# Substitutions in a minibinder against a Streptomycetaceae TetR-like protein

Target, a TetR-like C-terminal domain-containing protein from Streptomycetaceae: MSRRCLFTKVTTDLLRELDERLHPLVEETEVGFTGKPLLELFRHAEQERDLYRVILRGEGDGKALRTFSDGSVRRVAAVFSTRADHTRVEPRLPAELLARAWVGEHLSVLHWWLEQDAPPMPAEEATRMLLELAIHGRFWASGFTAPA

Starting minibinder, 68 residues: MSTEEIIEALEEIKKENKEIKEIVNEEIKKVRDDLGLIEIYFDLRDIDQKLMDEIARINYEIRELRKL

Co-folded model of the target and the binder:
Amino acid sequence: MSRRCLFTKVTTDLLRELDERLHPLVEETEVGFTGKPLLELFRHAEQERDLYRVILRGEGDGKALRTFSDGSVRRVAAVFSTRADHTRVEPRLPAELLARAWVGEHLSVLHWWLEQDAPPMPAEEATRMLLELAIHGRFWASGFTAPA
Amino acid sequence: MSTEEIIEALEEIKKENKEIKEIVNEEIKKVRDDLGLIEIYFDLRDIDQKLMDEIARINYEIRELRKL
């Protein structure tokens, strides 16, 4: 088996394992987006640190990174759309924009978190902070008083 | 049950959900900074989100009933 074939198999197997771990957690929340899938992603990435770093750096032909990123965007966009339909709430921003911003932010943080010699904080703390940021916004997160 | 009586019942359920949401948020504050309780933190966040979604659905149902 060539090096390219082995790399593709290993990264495909990794991403399939991730999907299997996330699937029940996403179904548990059915209409919401909580921190449980994000925590599981960070825990899985910590267990498979070297392979996730390779994927996130875009090494190889970049296909594994594109598959991970594009698949994540589609999944998140579907969650936002399903929730809007279920609640009958009109989104203020387009679902694709929201999904891309969400995925981009989280993949950037995950990559930074994995590239340190030691994790800057535990996976549990990182995902709690990211959920707090998502709920309360960057203004609050930066230390300003929430608007009235 | 009249339309008005149904709307009043929905308003009461919404009020109850809002009161539960306040309790959940106070519990979140108690556990938020304790990583030994991280699973409880995420469970409370999930409950809070489900309450928010139910309130939104109730608001929609009331709007539809008021068109009648």
């Amino acid at each position: 088996m060539s090096r390219r074939c082995l790399f593709t198999k290993v990264t495909t197997d990794l991403l399939r394992e991730l999907d299997e771990r996330l699937h029940p957690l996403v179904e548990e929340t059915e209409v919401g987006f909580t921190g449980k899938p994000l925590l599981e992603l960070f825990r899985h990435a910590e267990q498979e640190r070297d392979l996730y770093r390779v994927i996130l750096r875009g090494e190889g032909d970049g296909k594994a990174l594109r598959t991970f990123s594009d698949g994540s965007v589609r999944r998140v966009a579907a969650v936002f759309s399903t929730r809007a339909d279920h609640t009958r709430v009109e989104p203020r921003l387009p679902a694709e924009l929201l999904a891309r911003a969400w995925v981009g932010e989280h993949l950037s943080v995950l990559h930074w978190w994995l590239e340190q010699d030691a994790p800057p904080m535990p996976a549990e703390e990182a995902t709690r902070m990211l959920l707090e940021l998502a709920i309360h916004g960057r203004f609050w997160a930066s230390g300003f008083t929430a608007p009235a | 049950m009249s339309t008005e009586e149904i709307i009043e019942a929905l308003e009461e359920i919404k009020k109850e959900n809002k009161e539960i949401k306040e309790i959940v948020n106070e519990e979140i504050k108690k556990v938020r900074d304790d990583l030994g309780l991280i699973e409880i933190y995420f469970d409370l966040r999930d409950i809070d989100q489900k309450l928010m979604d139910e309130i939104a659905r109730i608001n929609y149902e009331i709007r539809e009933l008021r068109k009648l």

The site is largely helical. The target's Gly35, Leu39, Thr127, Leu131 and Ile135 offer a mostly nonpolar surface, bordered by Lys36, Arg43, Glu124, Arg128 and Glu132. It continues across a loop around Phe33 to Arg83, His86, Thr87 and Arg88. The binder meets it mainly with its second helix.

All structures and binding effects here are computed rather than measured, and may be mistaken. Each step alters the template, meaning the best design so far, and is compared with it.

## Step 1: F42V+R57Q

F42V+R57Q is predicted to be severely damaging. In the template, binder Phe42 lies against the target's Gly35, Lys36, Leu39, Thr127 and Leu131, while binder Arg57, farther along the second helix, rests on target His86 and Thr87. The variant cannot be placed reliably. Valine probably fills too little of the ring's space, but this step cannot separate the two substitutions.

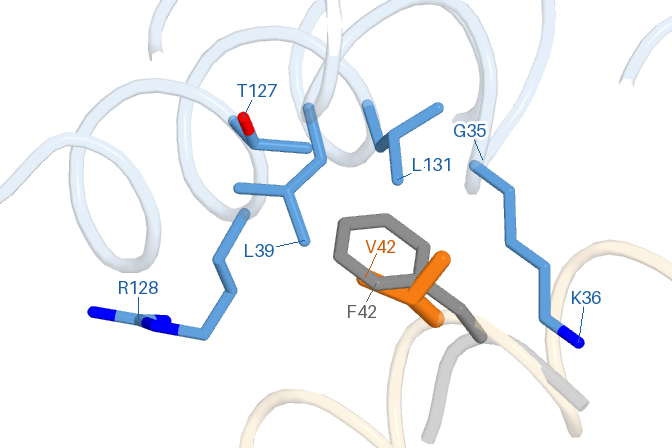
F42V among target residues including Gly35, Leu39 and Leu131, with the old side chain gray, the new one orange and the target's residues blue. Throughout, dashed lines are the polar contacts of just the one model drawn; the discussion ignores those that don't recur across predictions.

## Step 2: Q49E+R57Y

This pair is predicted to be tolerated, with no clear change, and is not kept. Binder Gln49 hydrogen-bonds to the backbone of target Phe33, whereas glutamate touches target Thr34 and forms a salt bridge with Arg83. Tyrosine shifts binder position 57 from the target's His86 and Thr87 to Thr87 and Arg88. The substitutions could each be neutral or could cancel out.

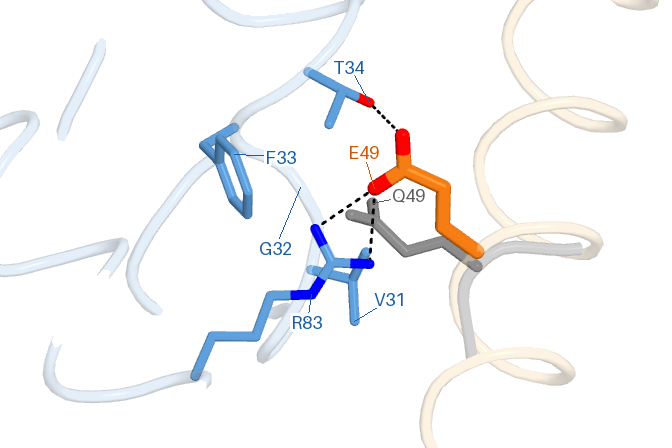
Q49E beside target Val31, Phe33, Thr34 and Arg83.

## Step 3: L35I+A56S

Together, L35I and A56S are predicted to be damaging. Leu35, in the loop between the binder's helices, contacts target Pro122, Glu124 and Glu125; isoleucine loses the proline. Binder position 56 only grazes target Thr87 and Val89 as either alanine or serine, and binder Lys50 gains contact with target Val31. A poorer fit of the β-branched isoleucine is one possible cause, and serine's lower helix propensity is another.

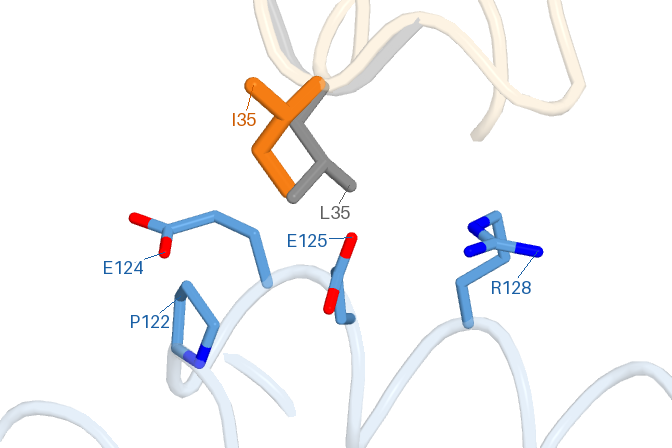
L35I near target Pro122, Glu124, Glu125 and Arg128.

## Step 4: R57Y

On its own, R57Y is predicted to be advantageous, and it enters the template. Tyrosine again exchanges target His86 for Arg88 while keeping Thr87. Binder Gln49 gains a hydrogen bond to target Arg83, and binder Asp46 loses contact with target Thr34. A neutral ring plausibly suits this arginine-bearing edge better than another positive charge. Comparison with step 2 suggests that Q49E offsets the benefit, perhaps because glutamate cannot donate a hydrogen bond to the target backbone.

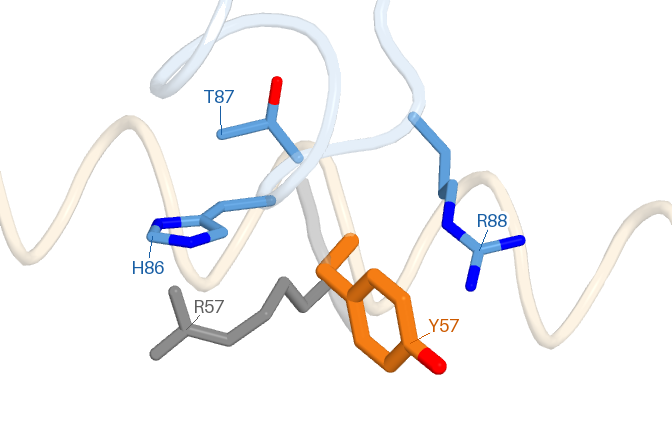
R57Y beside target His86, Thr87 and Arg88.

## Step 5: E4K+D46L

E4K+D46L is also predicted to be advantageous, and both substitutions carry forward. Position 4, in the binder's first helix, has no persistent target contact before or after. Binder position 46 touches target Thr29 as either aspartate or leucine, while binder Gln49 loses contact with target Val31. These contacts do not explain the gain, and neither substitution can be credited alone.

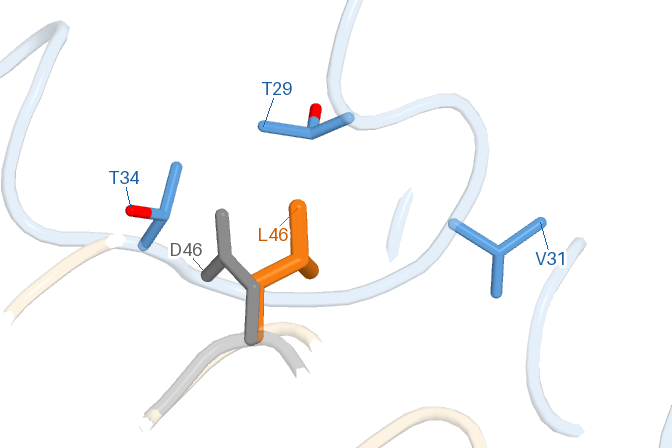
D46L near target Thr29, Val31 and Thr34.

## Step 6: Y57D

The substitution Y57D is predicted to be damaging. Tyrosine lies against target Thr87 and Arg88, whereas the short aspartate only brushes these residues and His86. Binder Gln49 also loses its hydrogen bond to the backbone of target Phe33. A complementary charge near the arginine appears to be a poor replacement for the ring's packing.

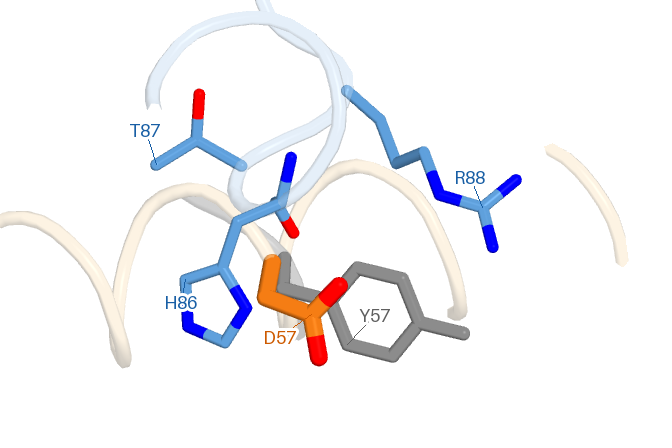
Y57D with target His86, Thr87 and Arg88.

## Step 7: D33N+I38N

D33N+I38N is predicted to be strongly damaging. Binder loop position 33 stays in marginal contact with target Arg128. Ile38, early in the binder's second helix, contacts target Glu124 and Arg128, but asparagine retains only Glu124.

Binder Arg32 also loses contact with the like-charged target Arg128, and the salt bridge from binder Glu39 to target Arg43 disappears, although binder Arg45 gains one with target Glu132. Losing isoleucine's nonpolar packing may loosen this end of the interface, but a contribution from D33N cannot be excluded.

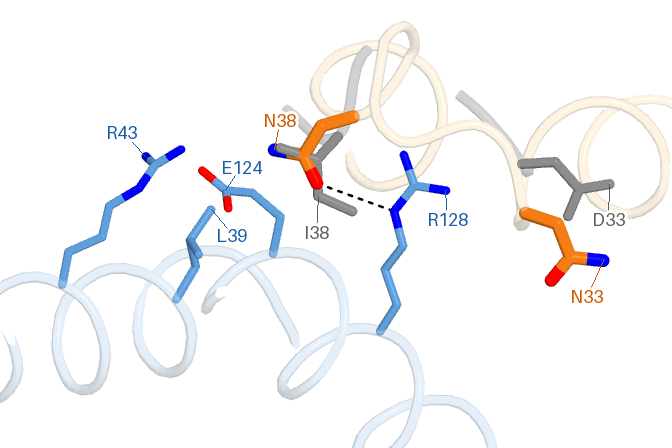
D33N+I38N with target Leu39, Arg43, Glu124 and Arg128.

## Step 8: Y57W+Y60W

The two tryptophans are predicted to be tolerated but bring no clear gain, so the template keeps its tyrosines. Binder Trp57 only skims target His86, Thr87 and Arg88, where tyrosine packs against the latter two. Binder Trp60 still rests on target Arg88 but lacks tyrosine's hydrogen bond to it. Binder Asp43 also comes near the similarly charged target Glu28. Larger rings seem to add nothing useful at this edge.

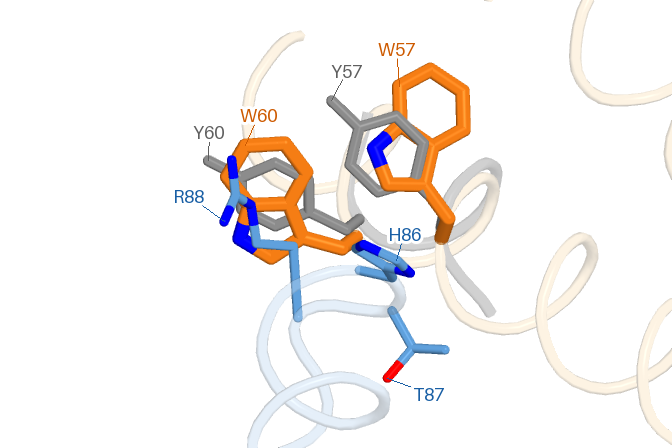
Y57W+Y60W beside target His86, Thr87 and Arg88.

## Step 9: F42N

F42N alone is predicted to be severely damaging. The template's Phe42 nestles among target Gly35, Lys36, Leu39, Thr127, Arg128 and Leu131, and the asparagine variant has no dependable bound arrangement. This isolates position 42 as important, probably because a small polar amide cannot replace a hydrophobic ring spanning two helical segments of the target.

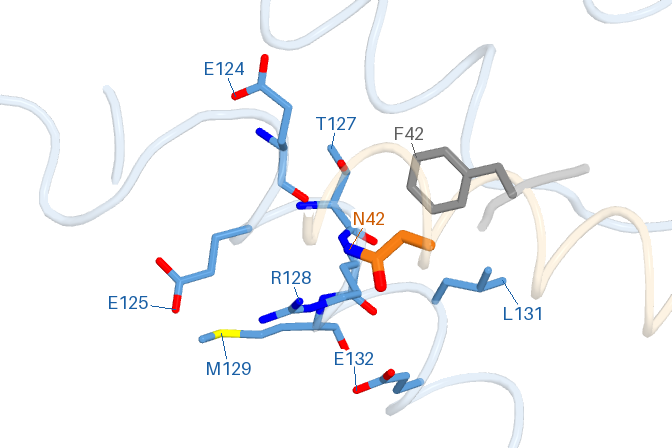
F42N laid onto the template's pose, with target residues including Thr127, Arg128, Leu131 and Glu132.

## Step 10: Y41W

Y41W is predicted to be damaging. Binder Tyr41 lies along target Arg128 and hydrogen-bonds to Glu132. Tryptophan touches both, plus target Leu131, but loses the hydrogen bond. Binder Phe42 also loses contact with target Arg128, and binder Gln49 its bond to target Phe33. The hydroxyl may matter more than extra surface, or the bulkier ring may displace the helix.

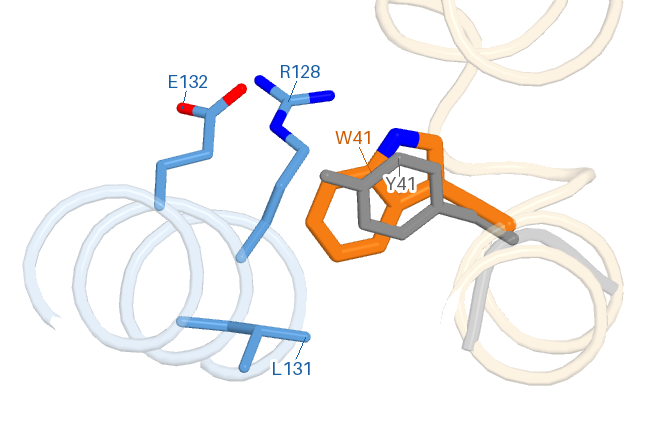
Y41W against target Arg128, Leu131 and Glu132.

## Step 11: R45W+L46D

This combination is predicted to be advantageous and becomes the template. Binder Trp45 keeps arginine's contacts with target Leu131 and Ile135 and extends to His136. The restored binder Asp46 keeps target Thr29, adds Val31 and hydrogen-bonds to Thr34. Binder Gln49 gains packing against target Val31 and Arg83.

An indole plausibly suits the nonpolar patch, and aspartate the threonine hydroxyl, though their shares are unresolved. The reversal also shows that leucine at position 46 is not required for a favorable prediction.

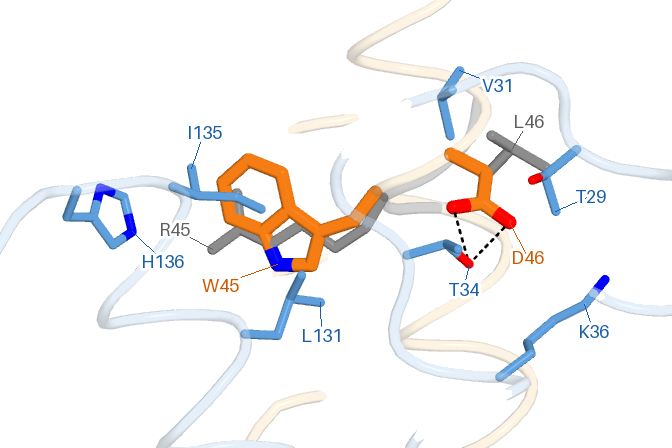
R45W+L46D with target Thr29, Val31, Thr34, Leu131, Ile135 and His136.

## Step 12: K50F+Y57D

K50F+Y57D is predicted to be strongly damaging. Binder position 50 moves its contact from target Val31 to Glu30. Binder Asp57 forms a salt bridge with target Arg88 in place of tyrosine's packing on Thr87 and Arg88, and binder Gln49 loses both its packing and its hydrogen bond with target Phe33. Step 6 suggests that Y57D accounts for some of the harm, which the new salt bridge does not prevent.

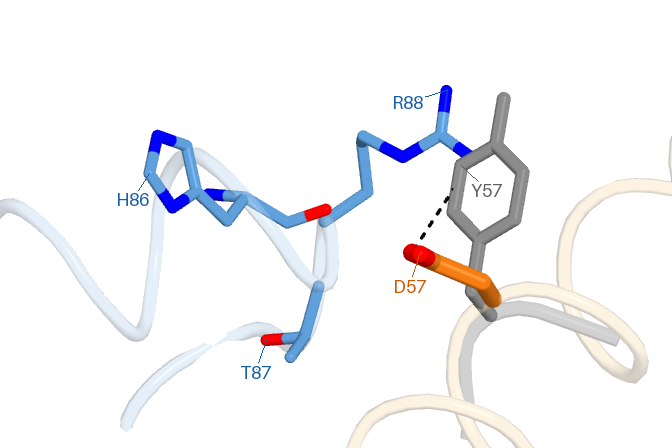
Y57D near target His86, Thr87 and Arg88.

## Step 13: F42V+D53N

Combining F42V with D53N is predicted to be highly damaging. Binder Val42 reaches only target Gly35 and Lys36, giving up Leu39, Thr127, Arg128 and Leu131. Binder Asn53 keeps target Thr87 but loses aspartate's packing and salt bridge with Arg83.

The binder's Ile38, Tyr41 and Gln49 pick up target Leu39, Leu131 and Ile135, respectively, while the hydrogen bonds to target Phe33 and Thr34 disappear. The helix may be resettling around the smaller side chain, though either substitution could contribute to the decline.

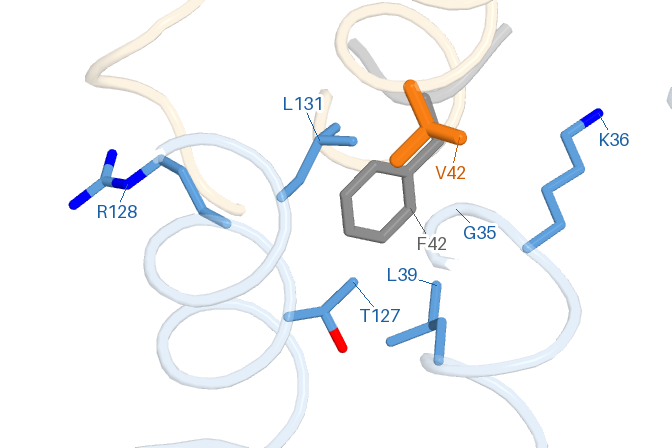
F42V among target Gly35, Lys36, Leu39, Thr127, Arg128 and Leu131.

## Step 14: F42I+D43P

F42I+D43P is predicted to be severely damaging. It removes the binder's Phe42 ring and the Asp43 carboxylate that pairs with target Lys36, and no trustworthy placement emerges. Isoleucine is hydrophobic but lacks the ring's reach, and proline tends to disrupt a helix, so either could be responsible.

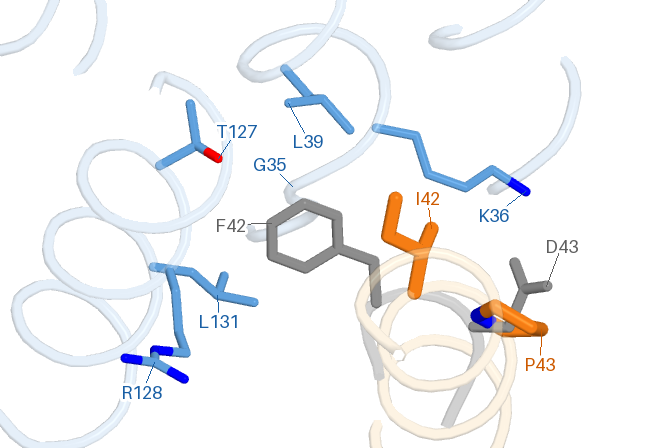
F42I+D43P laid onto the template's pose, near target Gly35, Lys36, Leu39 and Leu131.

## Step 15: F42E

The single substitution F42E is predicted to be strongly damaging. Without the ring that packs around target Leu39 and Leu131, the binder's position is too uncertain to assign contacts. Burying a carboxylate there is probably costly, consistent with the other position 42 variants in suggesting a need for a large nonpolar side chain.

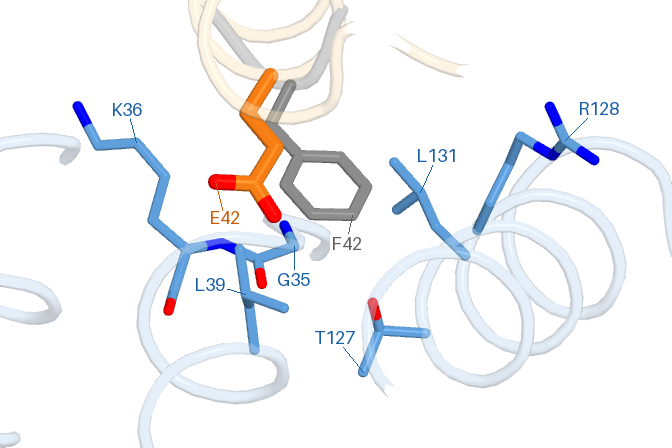
F42E laid onto the template's pose, among target Gly35, Lys36, Leu39, Thr127, Arg128 and Leu131.

## Step 16: K50E+D53F

Together, K50E and D53F are predicted to be highly damaging. Binder Lys50 rests on target Val31, whereas glutamate hardly reaches Val31 or Thr29. Binder Phe53 keeps contact with target Arg83 and Thr87 and adds Val31, but cannot form aspartate's salt bridge. Binder Gln49 loses its hydrogen bonds to target Phe33 and Arg83, and binder Asp46 parts from target Val31. Disruption of this polar network is a likely cause, although neither substitution is tested alone.

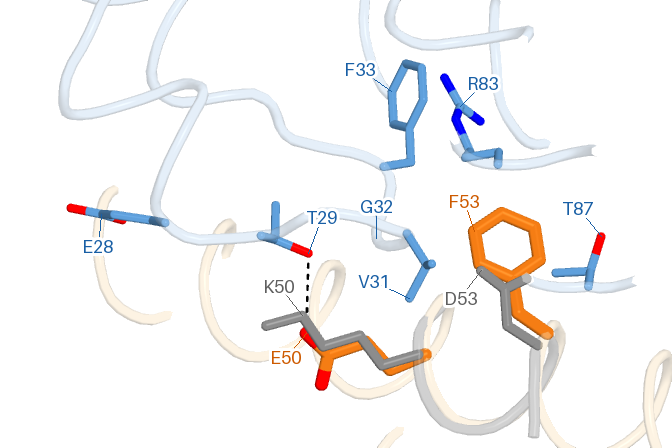
K50E+D53F with target Thr29, Val31, Phe33, Arg83 and Thr87.

## Final design: E4K+R45W+R57Y

The best design is the template from step 11: MSTKEIIEALEEIKKENKEIKEIVNEEIKKVRDDLGLIEIYFDLWDIDQKLMDEIAYINYEIRELRKL

It is predicted to be strongly advantageous relative to the start, and its interface is modelled with confidence. Binder position 46 has returned to its original aspartate.

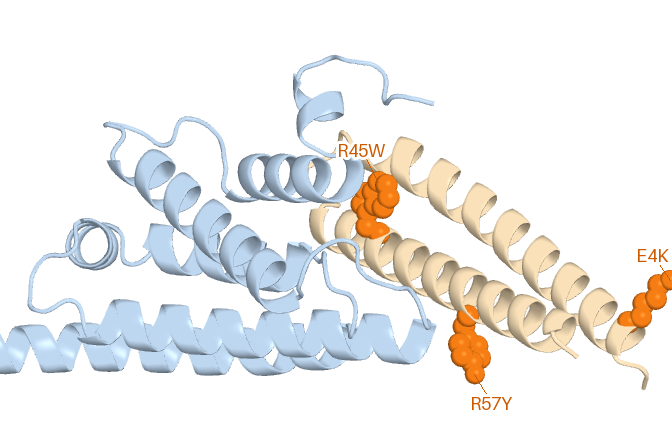
The whole final complex, with the target pale blue, the binder pale orange and the side chains changed by E4K+R45W+R57Y as orange spheres.

## What the target wants from a binder

The predictions favor a helix anchored by phenylalanine at binder position 42, against target Gly35, Leu39 and Leu131. Every variant that replaces it fares far worse. Around it, they favor binder Tyr41 hydrogen-bonding to target Glu132 and, on the evidence of paired substitutions, nonpolar Leu35, Ile38 and Trp45 in the binder.

Farther along, the favored binder residues are polar: Asp46 toward target Thr34, Gln49 toward the target's Phe33 backbone and Arg83, and Asp53 paired with that arginine. At position 57, tyrosine against target Thr87 and Arg88 is preferred to arginine or aspartate, while tryptophans at 57 and 60 together are merely tolerated. The binder's Glu39 and Asp43 retain salt bridges to target Arg43 and Lys36, though their separate value is untested, as is that of binder Lys4.

The predictions argue against smaller or polar residues at binder position 42, tryptophan at 41 and aspartate at 57. Less directly, they disfavor glutamate at 49, a polar residue at 38, proline within the binding helix and loss of the negative charge at 53.